# Varying a nanobody against the YjcQ protein

## The starting design

The target was the YjcQ protein, and the binder was a nanobody of 113 residues.

Target sequence: MEVRTMAKDDMFKIIYCILKELYECMKQGVNVNKEDISYERFGIPYSYWLDIIIQMQEKGFINGVRCRMTKGTGRIVNYDEIGITFDGVEYLEENSVMKKVRETLKDIKDIVPRL

Starting nanobody: DVQLQASGGGSVQAGGSLRLSCVASQNIVDISLMGWYRQVPGSQRERVALILGGRTEYAGSVEGRFTISRDNAKNSIYLQMNNLKPEDSAVYYCRALDGDSYWGQGTQVTVSS

Folding the sequences together gives this model.
Amino acid sequence: MEVRTMAKDDMFKIIYCILKELYECMKQGVNVNKEDISYERFGIPYSYWLDIIIQMQEKGFINGVRCRMTKGTGRIVNYDEIGITFDGVEYLEENSVMKKVRETLKDIKDIVPRL
Amino acid sequence: DVQLQASGGGSVQAGGSLRLSCVASQNIVDISLMGWYRQVPGSQRERVALILGGRTEYAGSVEGRFTISRDNAKNSIYLQMNNLKPEDSAVYYCRALDGDSYWGQGTQVTVSS
Repeated sequence: MEVRTMAKDDMFKIIYCILKELYECMKQGVNVNKEDISYERFGIPYSYWLDIIIQMQEKGFINGVRCRMTKGTGRIVNYDEIGITFDGVEYLEENSVMKKVRETLKDIKDIVPRL
Repeated sequence: DVQLQASGGGSVQAGGSLRLSCVASQNIVDISLMGWYRQVPGSQRERVALILGGRTEYAGSVEGRFTISRDNAKNSIYLQMNNLKPEDSAVYYCRALDGDSYWGQGTQVTVSS
């Protein structure tokens, strides 16, 4: 039985996949299918996925996510309008880590099945 | 490799207008993040205006005065600069972001009081 193992670099692979999906939807003028960017899709715990989402929004790469933090526990209240920002597009396309992830993911389909 | 050719700079009195043009060597203007940046000697380039699809974004200092647009048939973007101020004086660069960043050569804009 093969267990999906998350190395430190896997966080950046997840960030890449989320930004890429949002970017492609933005270019086509459609809303993202939230299942394509869900924690279940990536096979990770909800709390880890939520931390990634919050950090991307805090850095200004995405918008349209509303969260509630209660006693250090967070949950998404609503993200129907989740979208990539221009800062997110620049990060996705130009950042050296994102470029490295993009090349790596072309060779590893197990983490990014839509590639 | 994408080549970008910027033009349209010049000298104008405060309150005047200029229109910058940037022509791309490939059909990338309608599918890539395009933009205008400016740089004053001794400073970092600052973002002026971006366009992607039907969306635009402007620096706060130029909003309402500058308009970015594109013409896909001519593989070009433009920057209409109205009500110019001396602080708009800079070398203006166009940029295409498509996996990598491609920069045009600068065009000088000088606004006198």

Residues are numbered sequentially along each chain, not by an antibody convention. Structures and outcomes alike were computed, not measured, with each mutation judged by how a prediction model rated the interface.

The nanobody sat against a helical surface. Its L33 in CDR1 and L50, L52, R55 and E57 in CDR2 covered a largely nonpolar patch formed by target Y23, M26, F86 and V89. Beside this lay an acidic stretch, where framework Y37 hydrogen-bonded to target E90 and framework R47 paired with target D87 and E90.

In CDR3, R95 formed salt bridges with target E90 and E94, while L97 rested against target E90, E93 and E94. Binder D98 lay near target E93, the G99 backbone hydrogen-bonded to target E93 and R102, and D100 paired with target K99.

Each variant was built from, and compared with, the current lead, initially this design. All mutations were in the binder.

## L33I and L52V

The first variant, L33I with L52V, came out far behind in the prediction. Binder L33 had touched target F86 and V89, and L52 had touched target Y23, M26 and F86. The variant could not be placed reliably. Altered branching at 33 or shorter reach at 52 may have spoiled the fit.

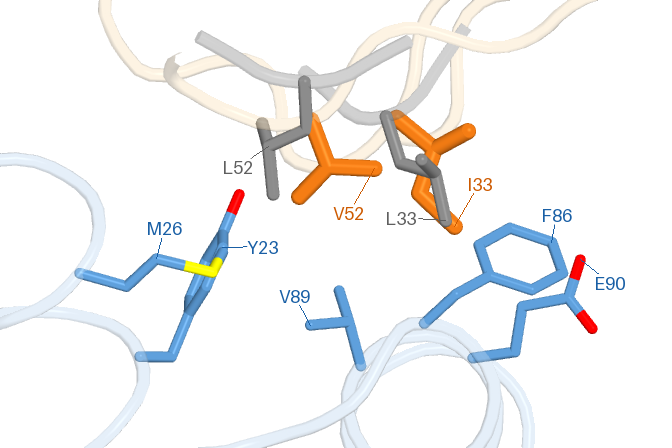
L52V and L33I near target Y23, M26, F86 and V89, with old side chains gray, new ones orange and target residues blue. Here and below, any dashes link polar atoms that lie close in one sampled model; the text follows the consensus of the predictions, so the two can differ.

## L50E and R55F

Combining L50E and R55F was predicted to weaken binding greatly, and the binding mode became uncertain. These CDR2 residues had lain against target F86 and M26, respectively. Glutamate at 50 may have been repelled by target E90, although the new ring at 55 could also have contributed.

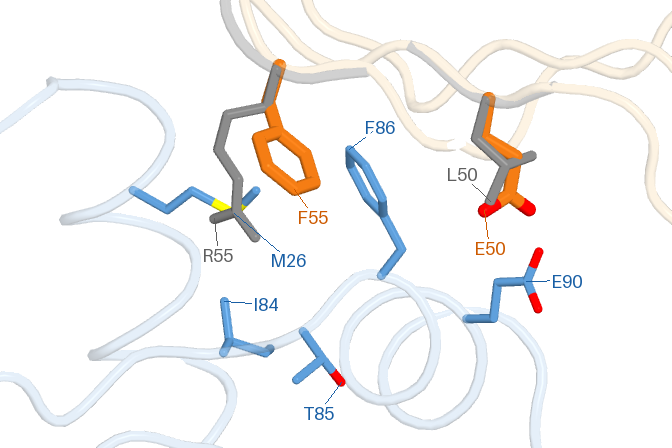
R55F and L50E near target M26, F86 and E90, with the variant laid onto the earlier pose.

## L33V and S101T

The L33V and S101T variant was inferior by the score and gave no dependable complex. Valine may have been too short to replace leucine against target F86 and V89. Binder S101, in CDR3, had only grazed target E94, but its mutation was not tested separately.

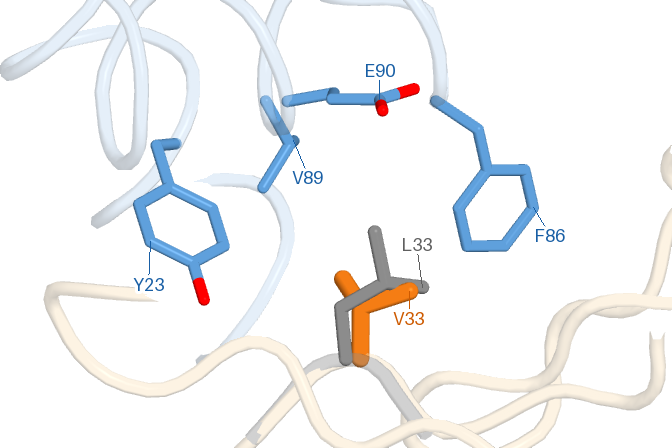
L33V beside target Y23, F86, V89 and E90.

## T56V and G99Q

The predicted effect of T56V with G99Q was positive, and this variant became the current lead. Binder position 56, in CDR2, stayed at the fringe of target F86. Q99 kept the backbone hydrogen bond to target E93 and exchanged the one to R102 for side-chain packing against it. That added surface, which glycine cannot offer, may have helped.

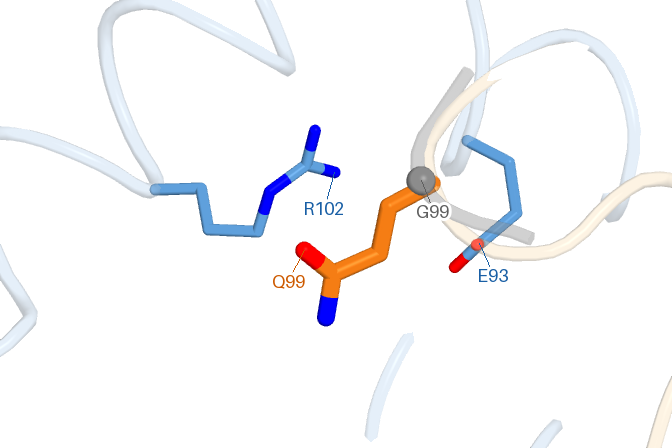
G99Q beside target E93 and R102.

## L52Y, R55N and L97G

Together, L52Y, R55N and L97G were predicted to be very harmful, leaving no trustworthy placement. Tyrosine may have crowded target Y23, M26 and F86. Asparagine shortened a side chain that had reached target M26 and the I84 backbone, and glycine removed the leucine lying along target E90, E93 and E94.

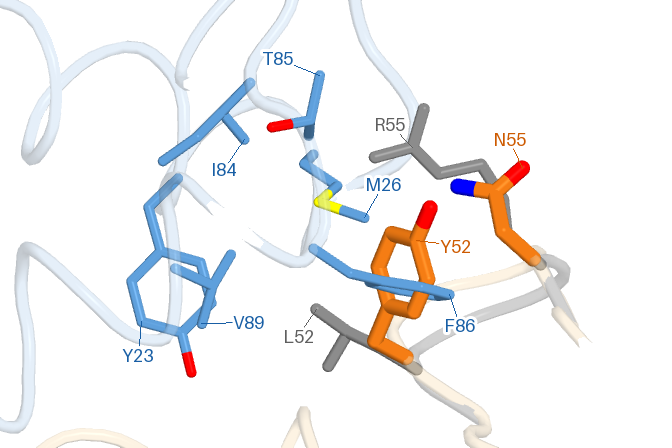
L52Y and R55N near target Y23, M26, I84 and F86, with the variant laid onto the earlier pose.

## V56I and L97F

With V56I and L97F, the design came out behind in the prediction. Binder I56 remained peripheral. F97 gained a backbone hydrogen bond to target Y23 but lost contact with E94. Elsewhere, binder Q99 gained a backbone bond to target R102, and D98 no longer lay close to target E93. These apparently favorable changes did not explain the decline.

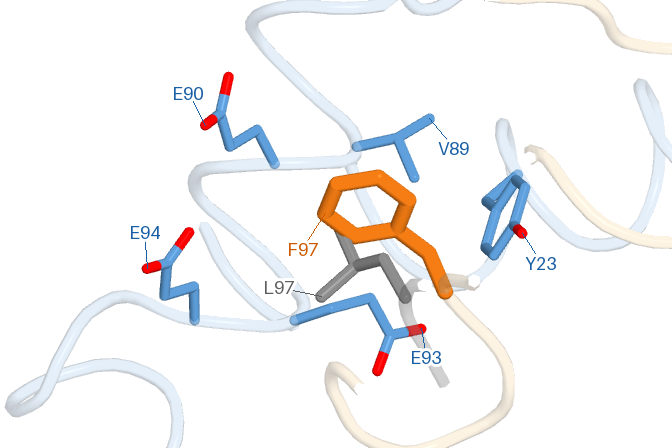
L97F among target Y23, V89, E90, E93 and E94.

## S32G, L50K and L52I

The variant carrying S32G, L50K and L52I was superior by the score and became the current lead. Binder K50 kept the contact with target F86 and added a salt bridge to E90, as suits a hydrocarbon chain with a charged tip. I52 reached target V89 as well as Y23, M26 and F86.

G32 itself only brushed target Y23 and K27, but its CDR1 neighbors gained backbone hydrogen bonds: D30 to target K27, and I31 and L33 to target Y23. Glycine's flexibility may have let the loop settle. The design advanced despite losing the links from binder Y37 to target E90 and from R47 to target D87.

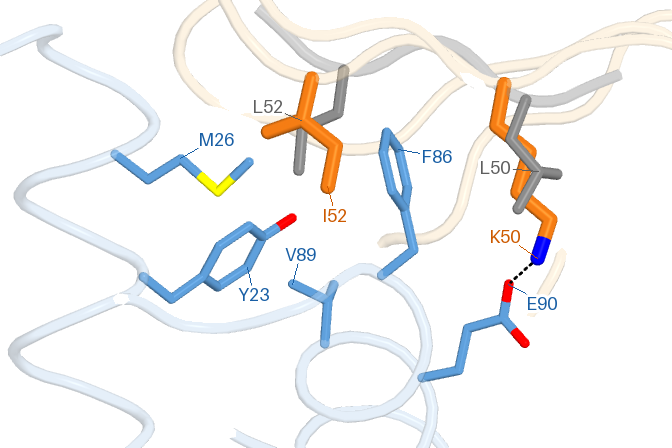
L52I and L50K against target Y23, M26, F86, V89 and E90.

## V29L, I31V and L97F

V29L, I31V and L97F had a strongly negative predicted effect, and the complex was no longer well defined. Binder V29 had skirted target K27 and Q28, while I31 had bonded to Y23 through its backbone. Either CDR1 change could have disturbed the loop, or the ring at 97 may have suited the acidic stretch poorly.

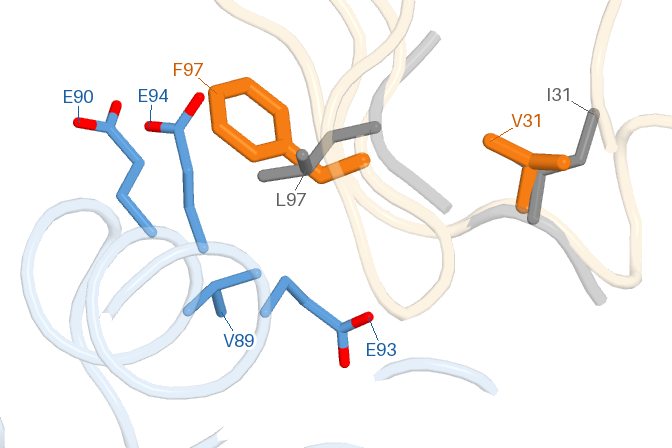
L97F and I31V, shown with target V89, E90, E93 and E94.

## I52D

On its own, I52D was predicted to weaken binding severely, with no reliable pose remaining. Isoleucine had nestled among target Y23, M26, F86 and V89. Aspartate would have to shed water there without a compensating charge, a likely reason for the loss.

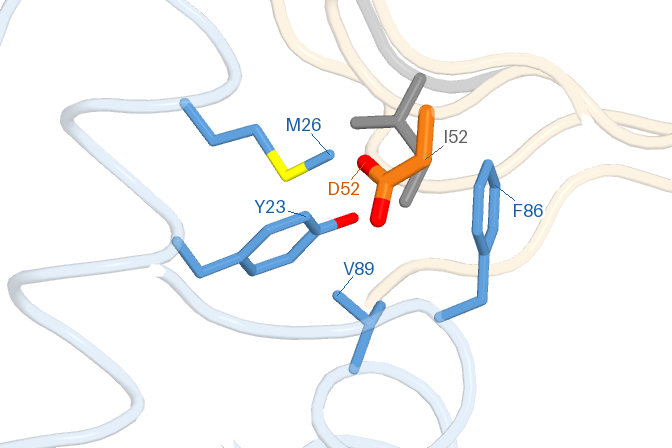
I52D among target Y23, M26, F86 and V89, with the variant laid onto the earlier pose.

## I52L

The reversion I52L came out behind in the prediction. Leucine retained target Y23, M26 and F86 but missed V89. Binder L33 gained contact with target E90, yet the backbone bonds from D30 to target K27 and from L33 to target Y23 disappeared. As the two side chains are isomers, shape appeared to matter, perhaps also in seating CDR1.

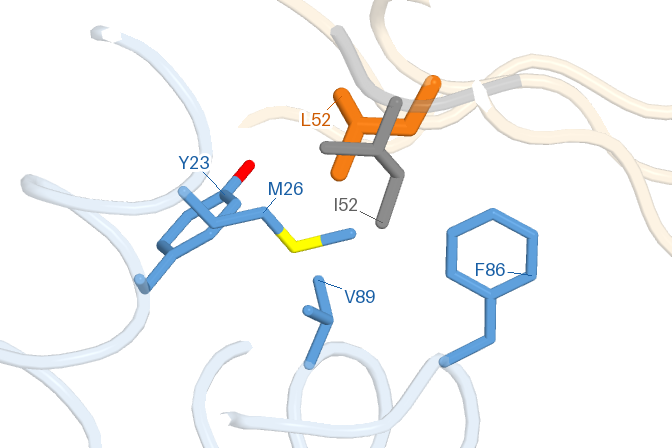
I52L among target Y23, M26, F86 and V89.

## R55I, L97S and S101W

R55I, L97S and S101W made a variant that was far inferior by the score and could not be positioned with confidence. Isoleucine could not supply arginine's hydrogen bond to the target I84 backbone, and serine offered little of leucine's surface along the acidic stretch. Bulky tryptophan displaced a serine that by now hydrogen-bonded to target E94. Their separate costs remained unknown.

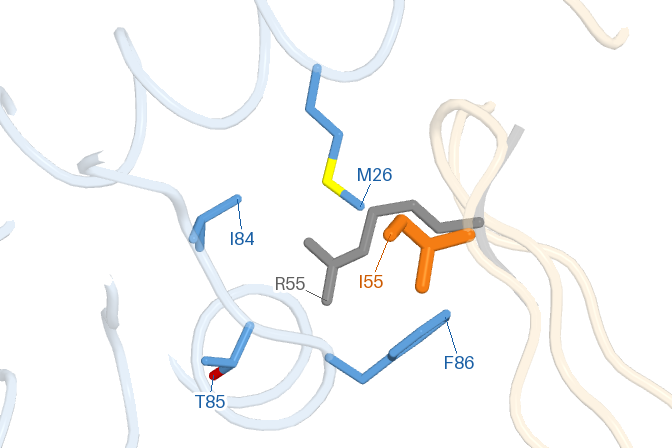
R55I near target M26, I84 and F86, with the variant laid onto the earlier pose.

## V29Q, R95V and Q99M

The predicted effect of V29Q, R95V and Q99M was sharply negative, and no credible complex emerged. Removing binder R95 eliminated the charge that had paired with target E90 and E94, a plausible cause. The changes at 29, near target K27, and at 99, against target R102, may have added to it.

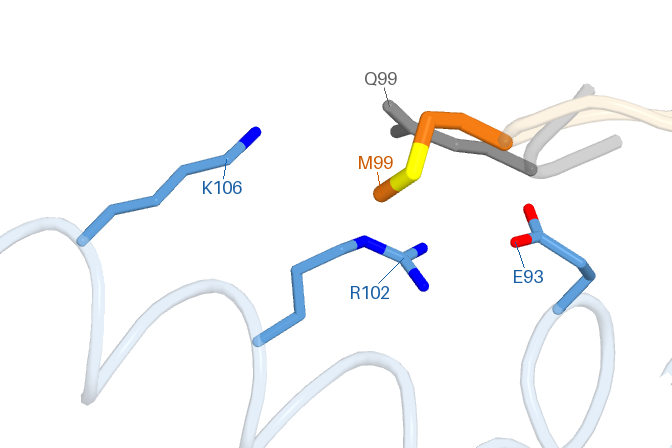
Q99M near target E93, R102 and K106, with the variant laid onto the earlier pose.

## D30T, L33T and D98A

D30T, L33T and D98A were predicted to be very harmful in combination, leaving the pose unresolved. Alanine removed a negative charge near target E93, which should have been welcome. The cost more likely arose in CDR1, where D30 had bonded to target K27 and a small polar threonine replaced the leucine against target F86 and V89.

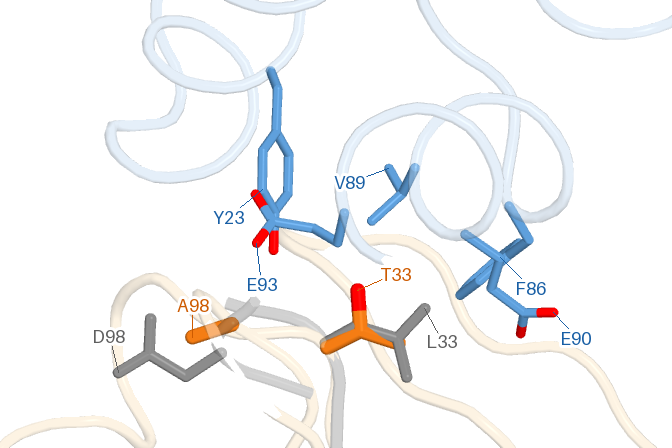
L33T and D98A near target Y23, F86, V89 and E93, with the variant laid onto the earlier pose.

## D98K

D98K was predicted to strengthen binding and was carried forward. Aspartate had placed a negative charge beside target E93. Lysine made only glancing contact and no salt bridge, so the gain probably came from relieving repulsion and better matching the acidic surface.

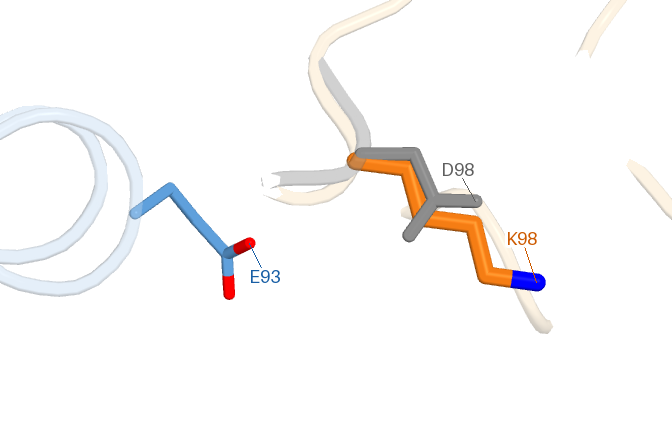
D98K beside target E93.

## G54D and R55V

The pair G54D and R55V came out ahead in the prediction and gave the next current lead. Binder position 54, in CDR2, had no persistent target contact before or after. V55 kept the packing against target M26 and F86 but gave up the hydrogen bond to the I84 backbone. A compact nonpolar residue apparently sufficed, though the contacts did not account for the gain.

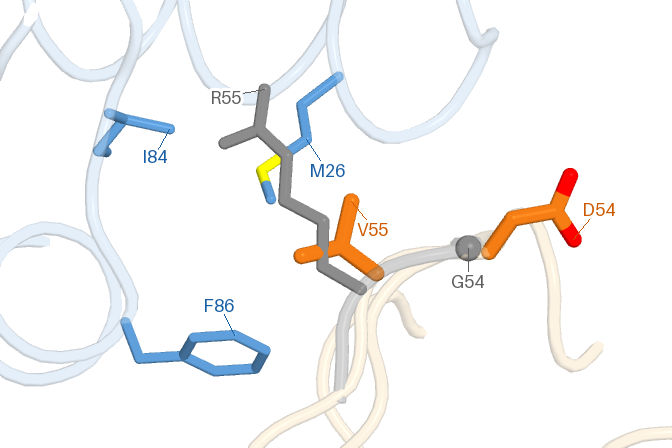
R55V and G54D, shown with target M26, I84 and F86.

## V29W and Q99N

V29W with Q99N was inferior by the score. Binder N99 added a hydrogen bond to target R102, and the S101 backbone gained one to target E94, but D100 came close to that same negative residue. Meanwhile W29 lost touch with target Q28, and the backbone bonds from binder D30 and I31 to target K27 and Y23 vanished. These CDR1 losses may have outweighed the new bonds.

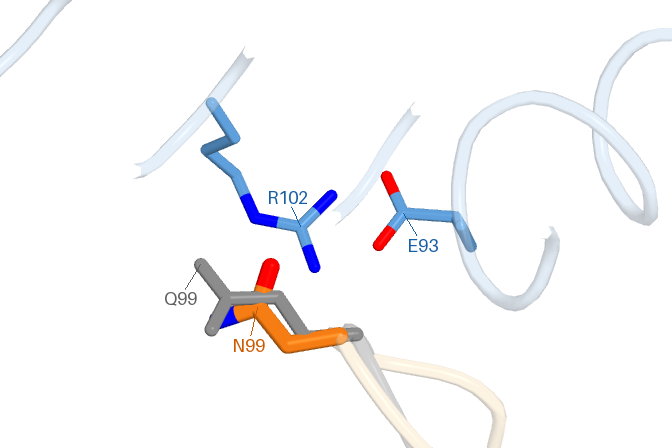
Q99N beside target E93 and R102.

## V55F, L97H and Q99S

The V55F, L97H and Q99S variant fell far behind in the prediction. Binder F55 still met target M26 and F86, but H97 lost leucine's contacts with target V89 and E90, and S99 merely skimmed E93, leaving R102. The links from binder I31 to target Y23, L33 to V89 and R95 to E90 also went, suggesting a general loosening.

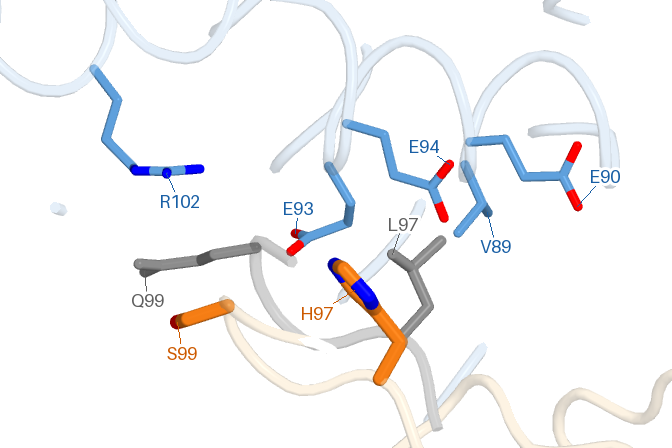
L97H and Q99S near target V89, E90, E93, E94 and R102.

## D30N

The single mutation D30N was predicted to weaken binding greatly. Binder N30 made no lasting target contact, and the bond to target K27 was lost along with the backbone bonds from I31 and L33 to target Y23. Although similar in size, asparagine lacks aspartate's charge, which may have drawn the loop toward the lysine or stabilized its shape.

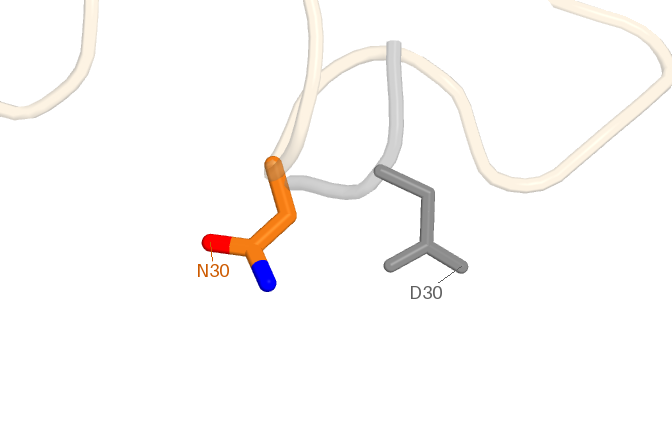
D30N with the old binder laid onto the new pose and no target residue near enough to draw.

## V55R and V56T

Restoring the original residues through V55R and V56T had a negative predicted effect. Binder R55 regained its hydrogen bond to the target I84 backbone, while T56 stayed at the edge of target F86. The recovered bond was not enough, and the contacts left unclear which reversion was costly.

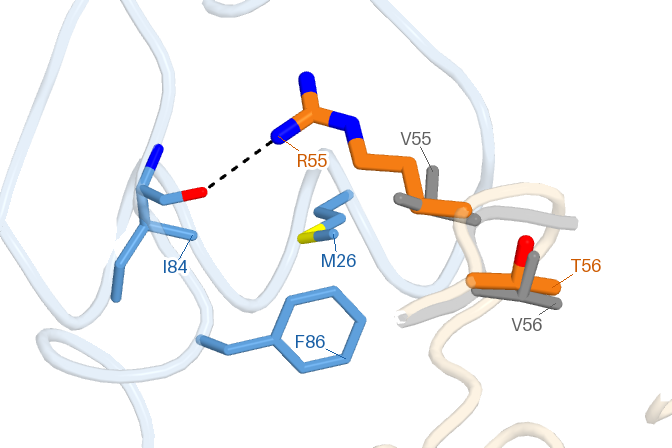
V55R and V56T near target M26, I84 and F86.

## The final design

The best design overall was the lead reached with G54D and R55V. It carried S32G, L50K, L52I, G54D, R55V, T56V, D98K and G99Q, came out far ahead of the start in the prediction, and had a confidently modelled interface.

Final nanobody: DVQLQASGGGSVQAGGSLRLSCVASQNIVDIGLMGWYRQVPGSQRERVAKIIGDVVEYAGSVEGRFTISRDNAKNSIYLQMNNLKPEDSAVYYCRALKQDSYWGQGTQVTVSS

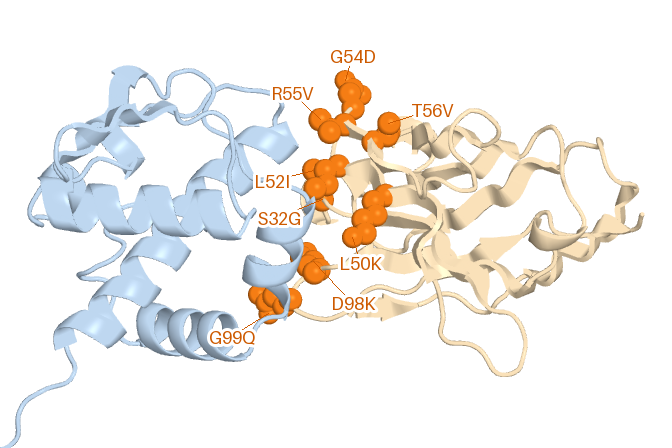
The final complex, with the target pale blue, the binder pale orange and side chains that differ from the start as orange spheres.

## What this target wants from a binder

The predictions favored closely fitted aliphatic side chains over target Y23, M26, F86 and V89. At binder position 52, isoleucine was preferable to leucine, and aspartate was strongly disfavored. Leucine at 33 and valine at 55 completed this patch, although their alternatives were tested only alongside other mutations.

Along target E90, E93 and E94, the predictions favored positive charge: binder K50 and R95 made salt bridges, and K98 outperformed aspartate. Every variant that replaced binder L97 there fell behind, though none changed it alone. Farther out, the final design set Q99 against target R102, D100 against target K99 and S101 against target E94.

The predictions also favored keeping binder D30 and the CDR1 backbone bonds to target Y23 and K27. They argued against burying charge in the nonpolar patch, placing acids beside the target's glutamates, and accepting an extra hydrogen bond at the expense of the overall fit.